The target was a DUF4097 domain-containing protein from Formimonas warabiya, possibly just one domain of it. Its site combined strand residues with neighbouring loops and offered charged, polar and hydrophobic side chains to a 116-residue nanobody. All structures and binding effects described here came from computation, and none is an experimental finding.

Target sequence: MIVFLMDKRSGGEVIPEETVSGSIVTEPFSAIEMQNDVADINILYGNEYSVGYTTYEHPICTIKEGKLVIANTVEGGFVADVGKILSDIHITITVPQDVILDSIVIDSKIGKIKVDSMNAQQITVNGEMGLIHMPNIICTGLNVENKAGDVVVSGVVDGNIDIWLQTGNISLNLPKSQEKYIATLGSGLGNVILNDKSVSVVKRQGDGPYQMIAQVNIGDVVIKMD

Starting nanobody: QVQLQESGGGLVQPGGSLRLSCAASGDTSNFRSLGWYRQSPGKQRELVATIFSDGSTEHVYSVKGRFTISRENAKNAWYLQMNSLKPEDTGVYYCHANSRREPFSWGQGTQVTVSS

The predicted pose of the binder on its target:
Amino acid sequence: MIVFLMDKRSGGEVIPEETVSGSIVTEPFSAIEMQNDVADINILYGNEYSVGYTTYEHPICTIKEGKLVIANTVEGGFVADVGKILSDIHITITVPQDVILDSIVIDSKIGKIKVDSMNAQQITVNGEMGLIHMPNIICTGLNVENKAGDVVVSGVVDGNIDIWLQTGNISLNLPKSQEKYIATLGSGLGNVILNDKSVSVVKRQGDGPYQMIAQVNIGDVVIKMD
Amino acid sequence: QVQLQESGGGLVQPGGSLRLSCAASGDTSNFRSLGWYRQSPGKQRELVATIFSDGSTEHVYSVKGRFTISRENAKNAWYLQMNSLKPEDTGVYYCHANSRREPFSWGQGTQVTVSS
Repeated sequence: MIVFLMDKRSGGEVIPEETVSGSIVTEPFSAIEMQNDVADINILYGNEYSVGYTTYEHPICTIKEGKLVIANTVEGGFVADVGKILSDIHITITVPQDVILDSIVIDSKIGKIKVDSMNAQQITVNGEMGLIHMPNIICTGLNVENKAGDVVVSGVVDGNIDIWLQTGNISLNLPKSQEKYIATLGSGLGNVILNDKSVSVVKRQGDGPYQMIAQVNIGDVVIKMD
Repeated sequence: QVQLQESGGGLVQPGGSLRLSCAASGDTSNFRSLGWYRQSPGKQRELVATIFSDGSTEHVYSVKGRFTISRENAKNAWYLQMNSLKPEDTGVYYCHANSRREPFSWGQGTQVTVSS
């Protein structure tokens, strides 16, 4: 799978042979903003505010007015052989257990994104290639766009949901949330499964105060919210 | 409800070119994606190319370098320029539009035949 993404080179054959690592205990922050070319991203609770990484180049990490801003860029292109070392390329952000973030904003080209059990007001992810997995989250707004790779979310969302995916499956498991939403669900080539029942395109179904929009061009939309 | 109309299909020799057009009669100003799909005889419908709301495009690997999707500014129309056509490009081409309020509108299809 990664081979197809690595076929598009610009400027020649660039294969990073080395990685760099770092670990930083940071000042407190209440918001995260990431720009990521290539790395798996993990955001989770732990003992302190920290950023750890193993990447091809040192990411630029700054905190300004309570916002952690990370830029992980790799100049040049990738070839297929680079993809075989992806399991070690990552950025991990840790936040103390009782913190509620104001926002998580991730713009990512290549890599898995895991937002693990986080409590945040707004979560926004713009991905291109990779799984987006948000198990057991609590938030009041969720916006996800991804080109290729599944979007898998579970937890509680007390606000609008807007998920769009070009290729892959959208899976939302939001128990006892049926009454929260007016749902618009669709698949171009694939199935829409709502509460274990196959349905056609769903346009503004329900009476809730929030919008749920989940749409995929190629793949399935699976929503369980009863 | 958005209605979509394809045009520009036809019979062409291998190596030739065609330009497909999709005209929309409803509001596509808030589109999420606009695109082209095709269905070859005996096969399932497949994606060919997509334009996203930010102006970026994606093309399926088999048509990269030969086909170009485009949209005219301020028009409810988008196009598929098809160059270096091969017999395997033969099929019915469908345009589609997706928006938050009106998911997955389809045109009726236009036939493209690449044959000596």

Residues are numbered sequentially along each chain, not by an antibody scheme. In the starting model, the nanobody's CDR1 and CDR2 met target Lys147, Asp162, Trp164 and Gln166. CDR3 reached the region around target Lys203 and Gln215, while the framework lay against target Leu189 and Ile218. Every swap was made in the nanobody, on the best design so far.

The first step put lysine in place of Arg32 and tyrosine in place of Phe104, and the pair came out behind in the prediction. Arg32, in CDR1, had formed a salt bridge with target Asp162, lain against Trp164 and hydrogen-bonded to Gln215. Phe104, in CDR3, had rested on target Gly186 to Gly188, Val216 and Asn217. The variant could not be placed reliably on the target, and neither swap could be singled out as the cause.

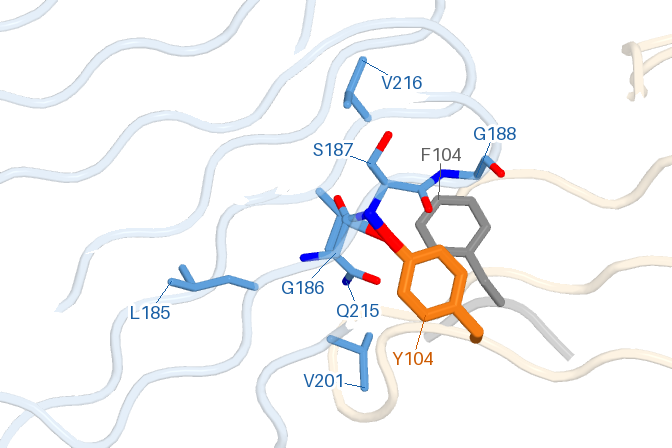
Tyrosine in place of Phe104 near target Gly186 to Gly188, with the old side chain gray, the new one orange and target residues blue. Each close-up shows one of several predicted models, with close polar atoms joined by dashes; the text follows the consensus of the predictions, so the two can differ.

Glutamate in place of Asn98, in CDR3, was predicted to weaken binding. The asparagine had only grazed target Trp164, Gln215 and Asn217, and the variant had no dependable binding geometry. A longer, negative side chain may have been hard to accommodate among these uncharged neighbours.

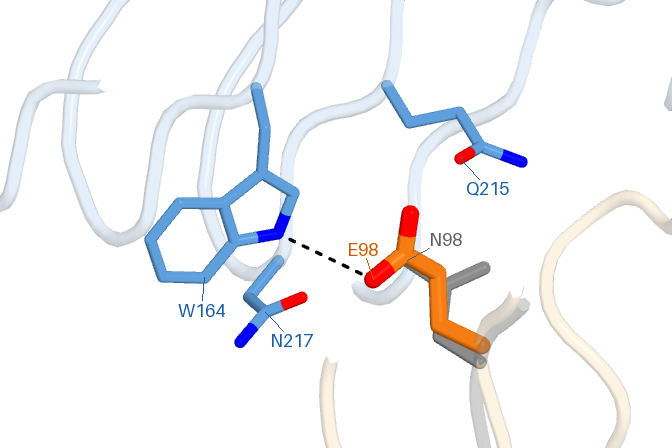
Glutamate in place of Asn98, with target Trp164, Gln215 and Asn217.

Isoleucine in place of Arg32 gave a poorer predicted binder. The model found no convincing arrangement, plausibly because a short, branched hydrocarbon could neither pair with target Asp162 nor donate a hydrogen bond to Gln215.

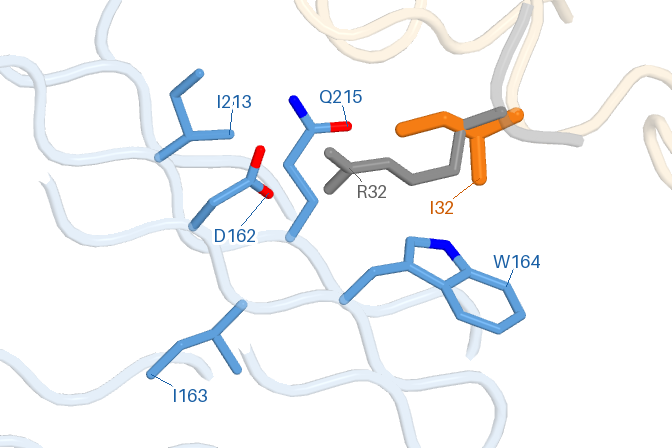
Isoleucine in place of Arg32, with target Asp162, Trp164 and Gln215.

With valine in place of Arg100, in CDR3, the nanobody was predicted to bind more weakly. This arginine had also paired with target Asp162, while leaning on Ile213. The variant's placement was uncertain, but valine lacked both the charge and the reach that those contacts probably required.

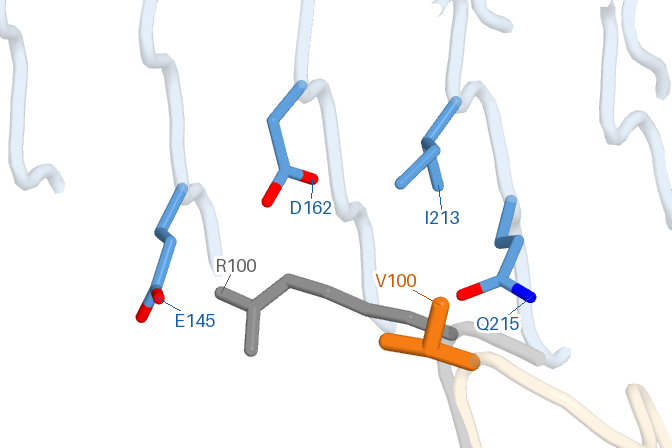
Valine in place of Arg100, with target Asp162 and Ile213.

Methionine in place of Arg32 came out behind in the prediction, again without a trustworthy complex. Methionine is long and flexible, so chain length alone seemed insufficient here. Together with the isoleucine result, this suggested a need for arginine's charged, hydrogen-bonding tip beside target Asp162.

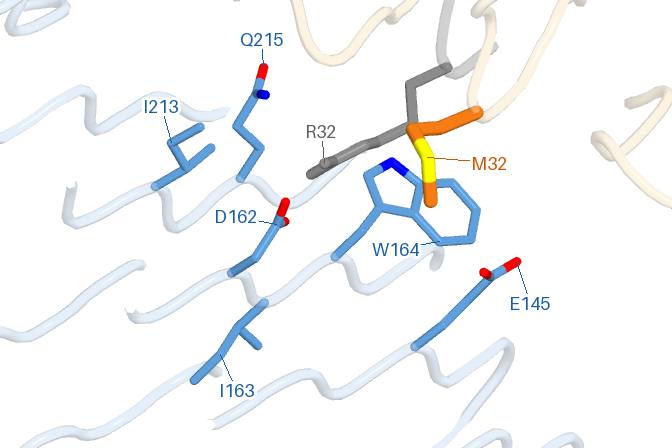
Methionine in place of Arg32, with target Asp162, Trp164 and Gln215.

Tryptophan in place of Phe52, in CDR2, was predicted to weaken binding. The phenyl ring had nestled against target Lys147, Trp164 and Gln166. No reliable fit emerged for the variant, perhaps because the larger ring system crowded that space.

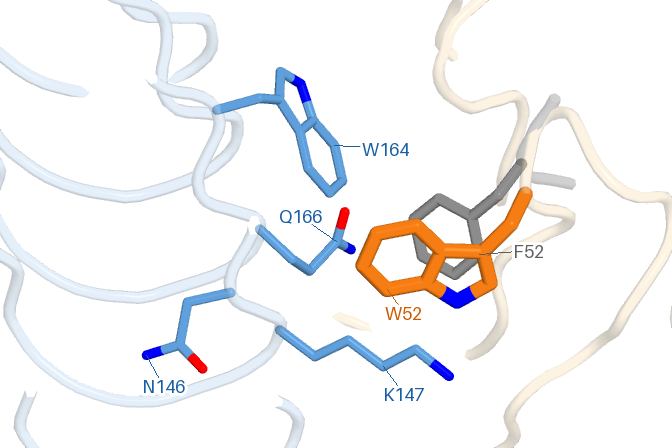
Tryptophan in place of Phe52, with target Lys147, Trp164 and Gln166.

The next step combined glutamine in place of Glu58 with serine in place of Asn98, and came out far ahead in the prediction. In CDR2, Glu58's salt bridge with target Lys147 gave way to a faint touch on Gln166. Ser98 hydrogen-bonded to target Trp164 and Gln215, which asparagine had merely brushed, although the nanobody's Arg32 lost its own bond to Gln215. The short hydroxyl side chain may have fitted better, but this step could not divide the credit. Both swaps were carried forward.

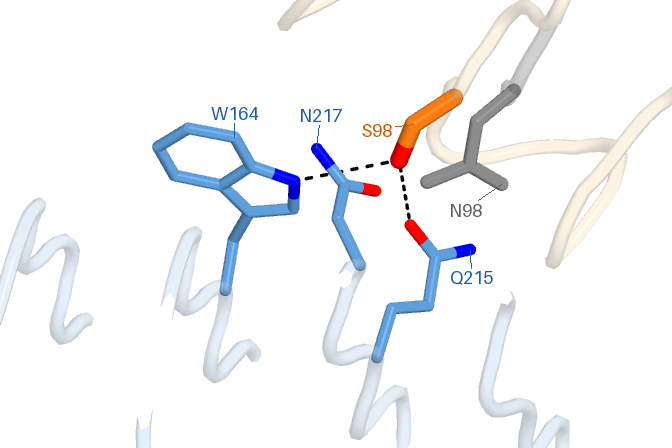
Serine in place of Asn98, with target Trp164, Gln215 and Asn217.

Threonine in place of both Ser33 and Ser99 made a poorer predicted binder. In CDR1, Thr33 kept the hydrogen bond to target Asn217 and added packing on Trp164, while Thr99 in CDR3 kept the backbone bond to target Gln215. However, the nanobody's Ser98 lost its bond to target Trp164. Either added methyl group might have disturbed that arrangement.

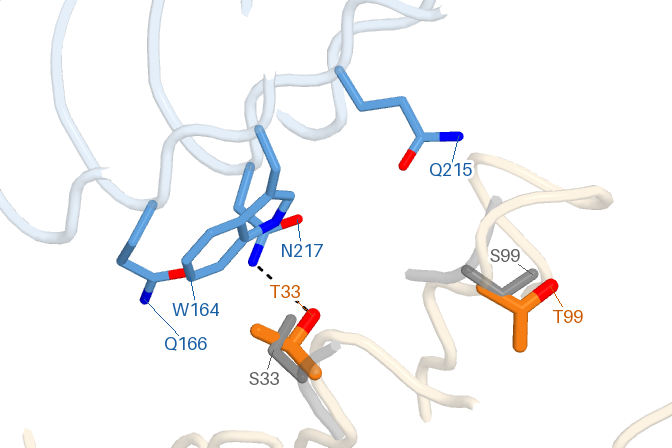
Threonine in place of Ser33 and Ser99, with target Trp164, Gln215 and Asn217.

Aspartate in place of Thr50, in CDR2, was predicted to bind more weakly. Both residues hydrogen-bonded to target Gln166, so the contacts did not explain the decline. The cost of partly burying a charge was one possibility.

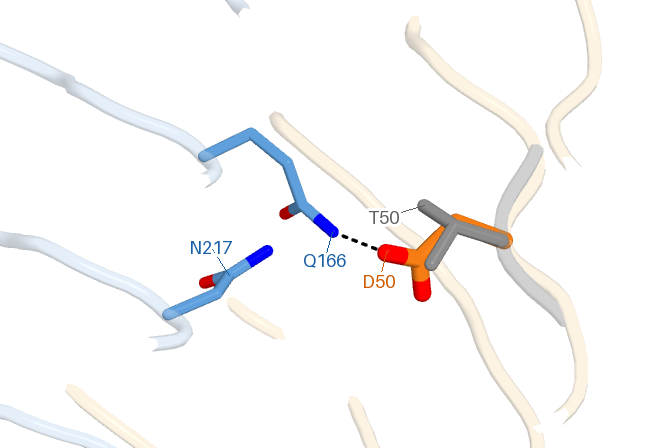
Aspartate in place of Thr50, with target Gln166 and Asn217.

Asparagine in place of Glu102, in CDR3, left predicted binding about the same. Glutamate's salt bridge with target Lys203 and its backbone bond to Gln215 disappeared, and asparagine made no lasting contact. Exposed ion pairs often contribute little because water competes for them, which may have applied here. Glu102 stayed.

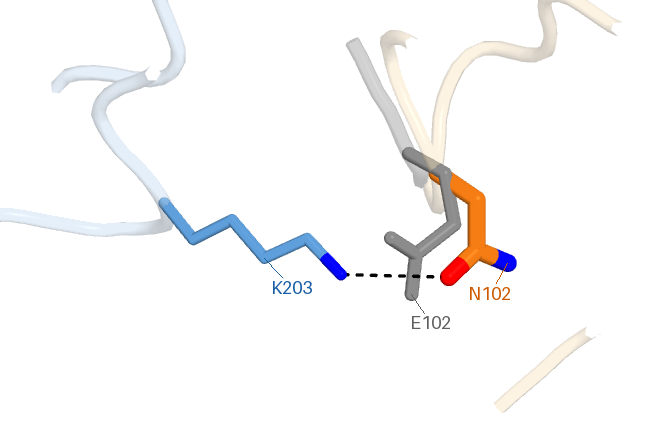
Asparagine in place of Glu102, with target Lys203.

Methionine in place of Ser33 fell far behind in the prediction. Serine had hydrogen-bonded to target Asn217, whereas the variant could not be positioned with any certainty. Methionine removed the hydroxyl and added bulk, probably where there was little room.

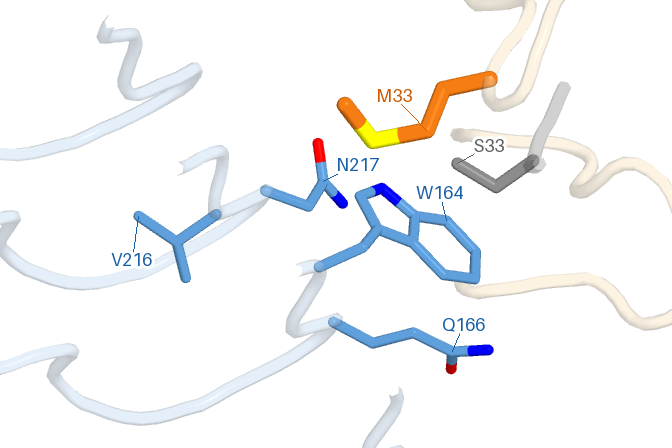
Methionine in place of Ser33, with target Trp164 and Asn217.

Serine in place of Phe104 was predicted to strengthen binding. The ring had been lying on target Gly186 and Ser187, while serine only skimmed Gly188 and Gln215. Reduced contact did not itself explain the gain, though a large ring may have sat awkwardly against this backbone-rich loop. Ser104 joined the best design so far.

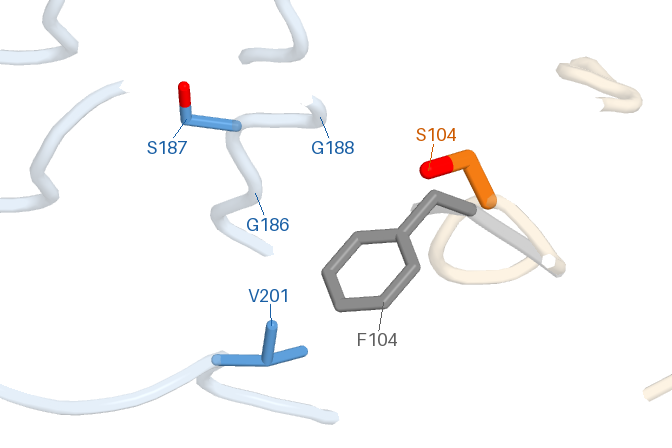
Serine in place of Phe104, with target Gly186, Ser187 and Gly188.

Isoleucine in place of Phe52 produced a far poorer predicted binder. It still touched target Trp164 and Gln166 but no longer reached Lys147. Elsewhere, the nanobody's Ser33 came away from target Trp164, its Tyr37 left Ile218, and its Thr50 lost the bond to Gln166, although its Arg32 regained the bond to Gln215. With tryptophan also disfavoured, phenylalanine's size and flat shape seemed to help seat the surrounding interface.

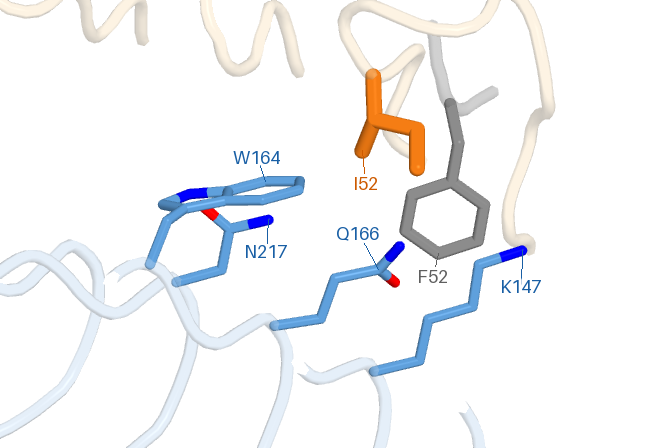
Isoleucine in place of Phe52, with target Lys147, Trp164 and Gln166.

Asparagine in place of Ser98, a return to the starting residue, was predicted to weaken binding. It kept the hydrogen bond to target Trp164 and added one to Asn217, but the nanobody's Gln58 lost a bond it had by then formed with target Gln166. This step isolated a benefit of serine. Since asparagine could also bond to the tryptophan, and glutamate had been disfavoured too, small size was the likelier reason.

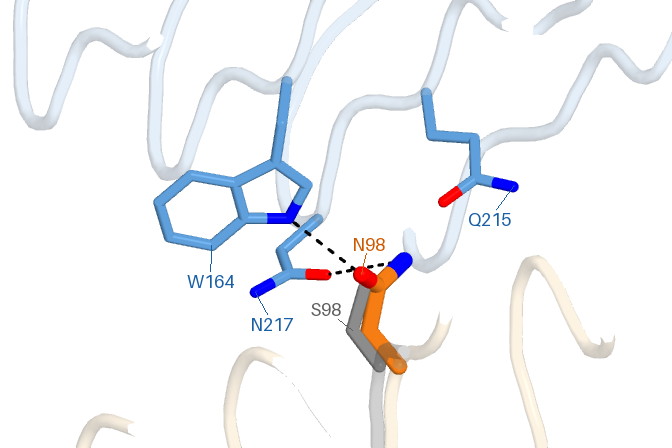
Asparagine in place of Ser98, with target Trp164, Gln215 and Asn217.

With valine in place of His96, at the base of CDR3, the design was predicted to bind much more weakly. Histidine had rested against target Asn217, and the variant yielded no credible complex. The flat, polar ring may have suited that amide or supported the shape of CDR3.

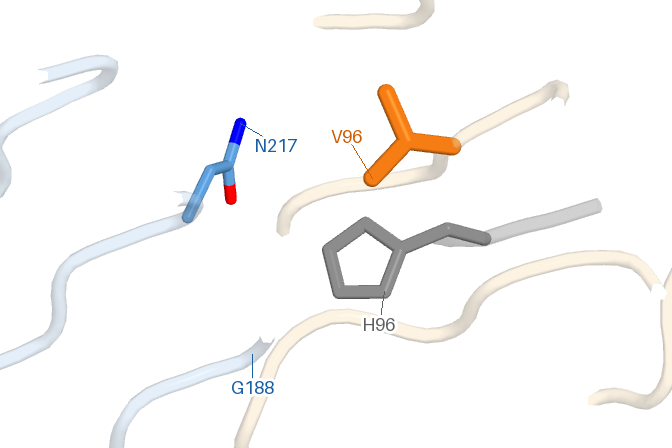
Valine in place of His96, with target Gly188 and Asn217.

Phenylalanine in place of Arg101, in CDR3, came out ahead in the prediction. Arginine had made only glancing contact with target Thr184, Arg204 and Ile213, whereas the ring packed on Ile213. The gain plausibly came from covering a hydrophobic side chain and removing a positive charge near target Arg204. The swap was kept.

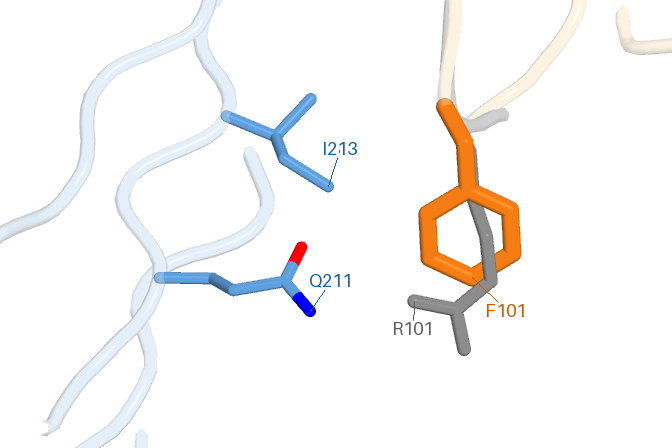
Phenylalanine in place of Arg101, with target Gln211 and Ile213.

Alanine in place of Thr57, in CDR2, made no appreciable difference to predicted binding. Neither residue held any persistent contact with the target, and threonine was retained.

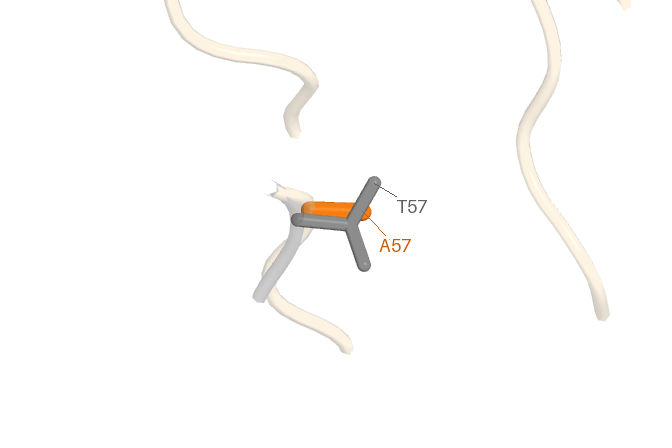
Alanine in place of Thr57, with no target residue near enough to be drawn.

The best design overall carried Gln58, Ser98, Phe101 and Ser104. It was a far better predicted binder than the starting nanobody, and its interface was modelled with confidence.

Final nanobody: QVQLQESGGGLVQPGGSLRLSCAASGDTSNFRSLGWYRQSPGKQRELVATIFSDGSTQHVYSVKGRFTISRENAKNAWYLQMNSLKPEDTGVYYCHASSRFEPSSWGQGTQVTVSS

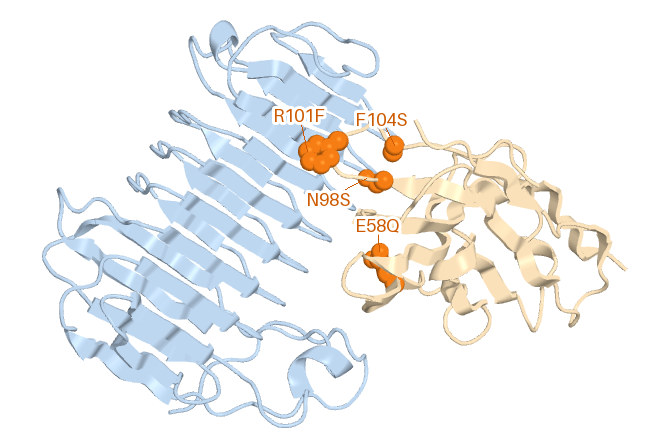
The final complex, with the target pale blue, the nanobody pale orange and side chains differing from the start as orange spheres.

Against this target, the predictions favored arginines at nanobody positions 32 and 100 to meet target Asp162. Around target Trp164 and Asn217, they favored phenylalanine at nanobody position 52, histidine at 96 and small serines at 33 and 98. They also preferred threonine at 50 beside target Gln166, phenylalanine at 101 over target Ile213, and serine at 104 beside the target's glycine-rich loop. Other contacts in the final model were not tested by swaps: nanobody Asp54 and Ser56 met target Lys147, Pro103 lay on target Val201 and Lys203, and framework Tyr37, Arg45, Leu47 and Trp106 together covered target Leu189 and Ile218.

The predictions argued against hydrophobic replacements for the arginines facing target Asp162, and, in the nanobody, against acids at 50 or 98, extra bulk at 33, valine at 96, and a larger ring or branched chain at 52. Salt bridges were not equally valuable in the models: those to target Asp162 seemed worth protecting, while those made by nanobody Glu58 and Glu102 appeared dispensable.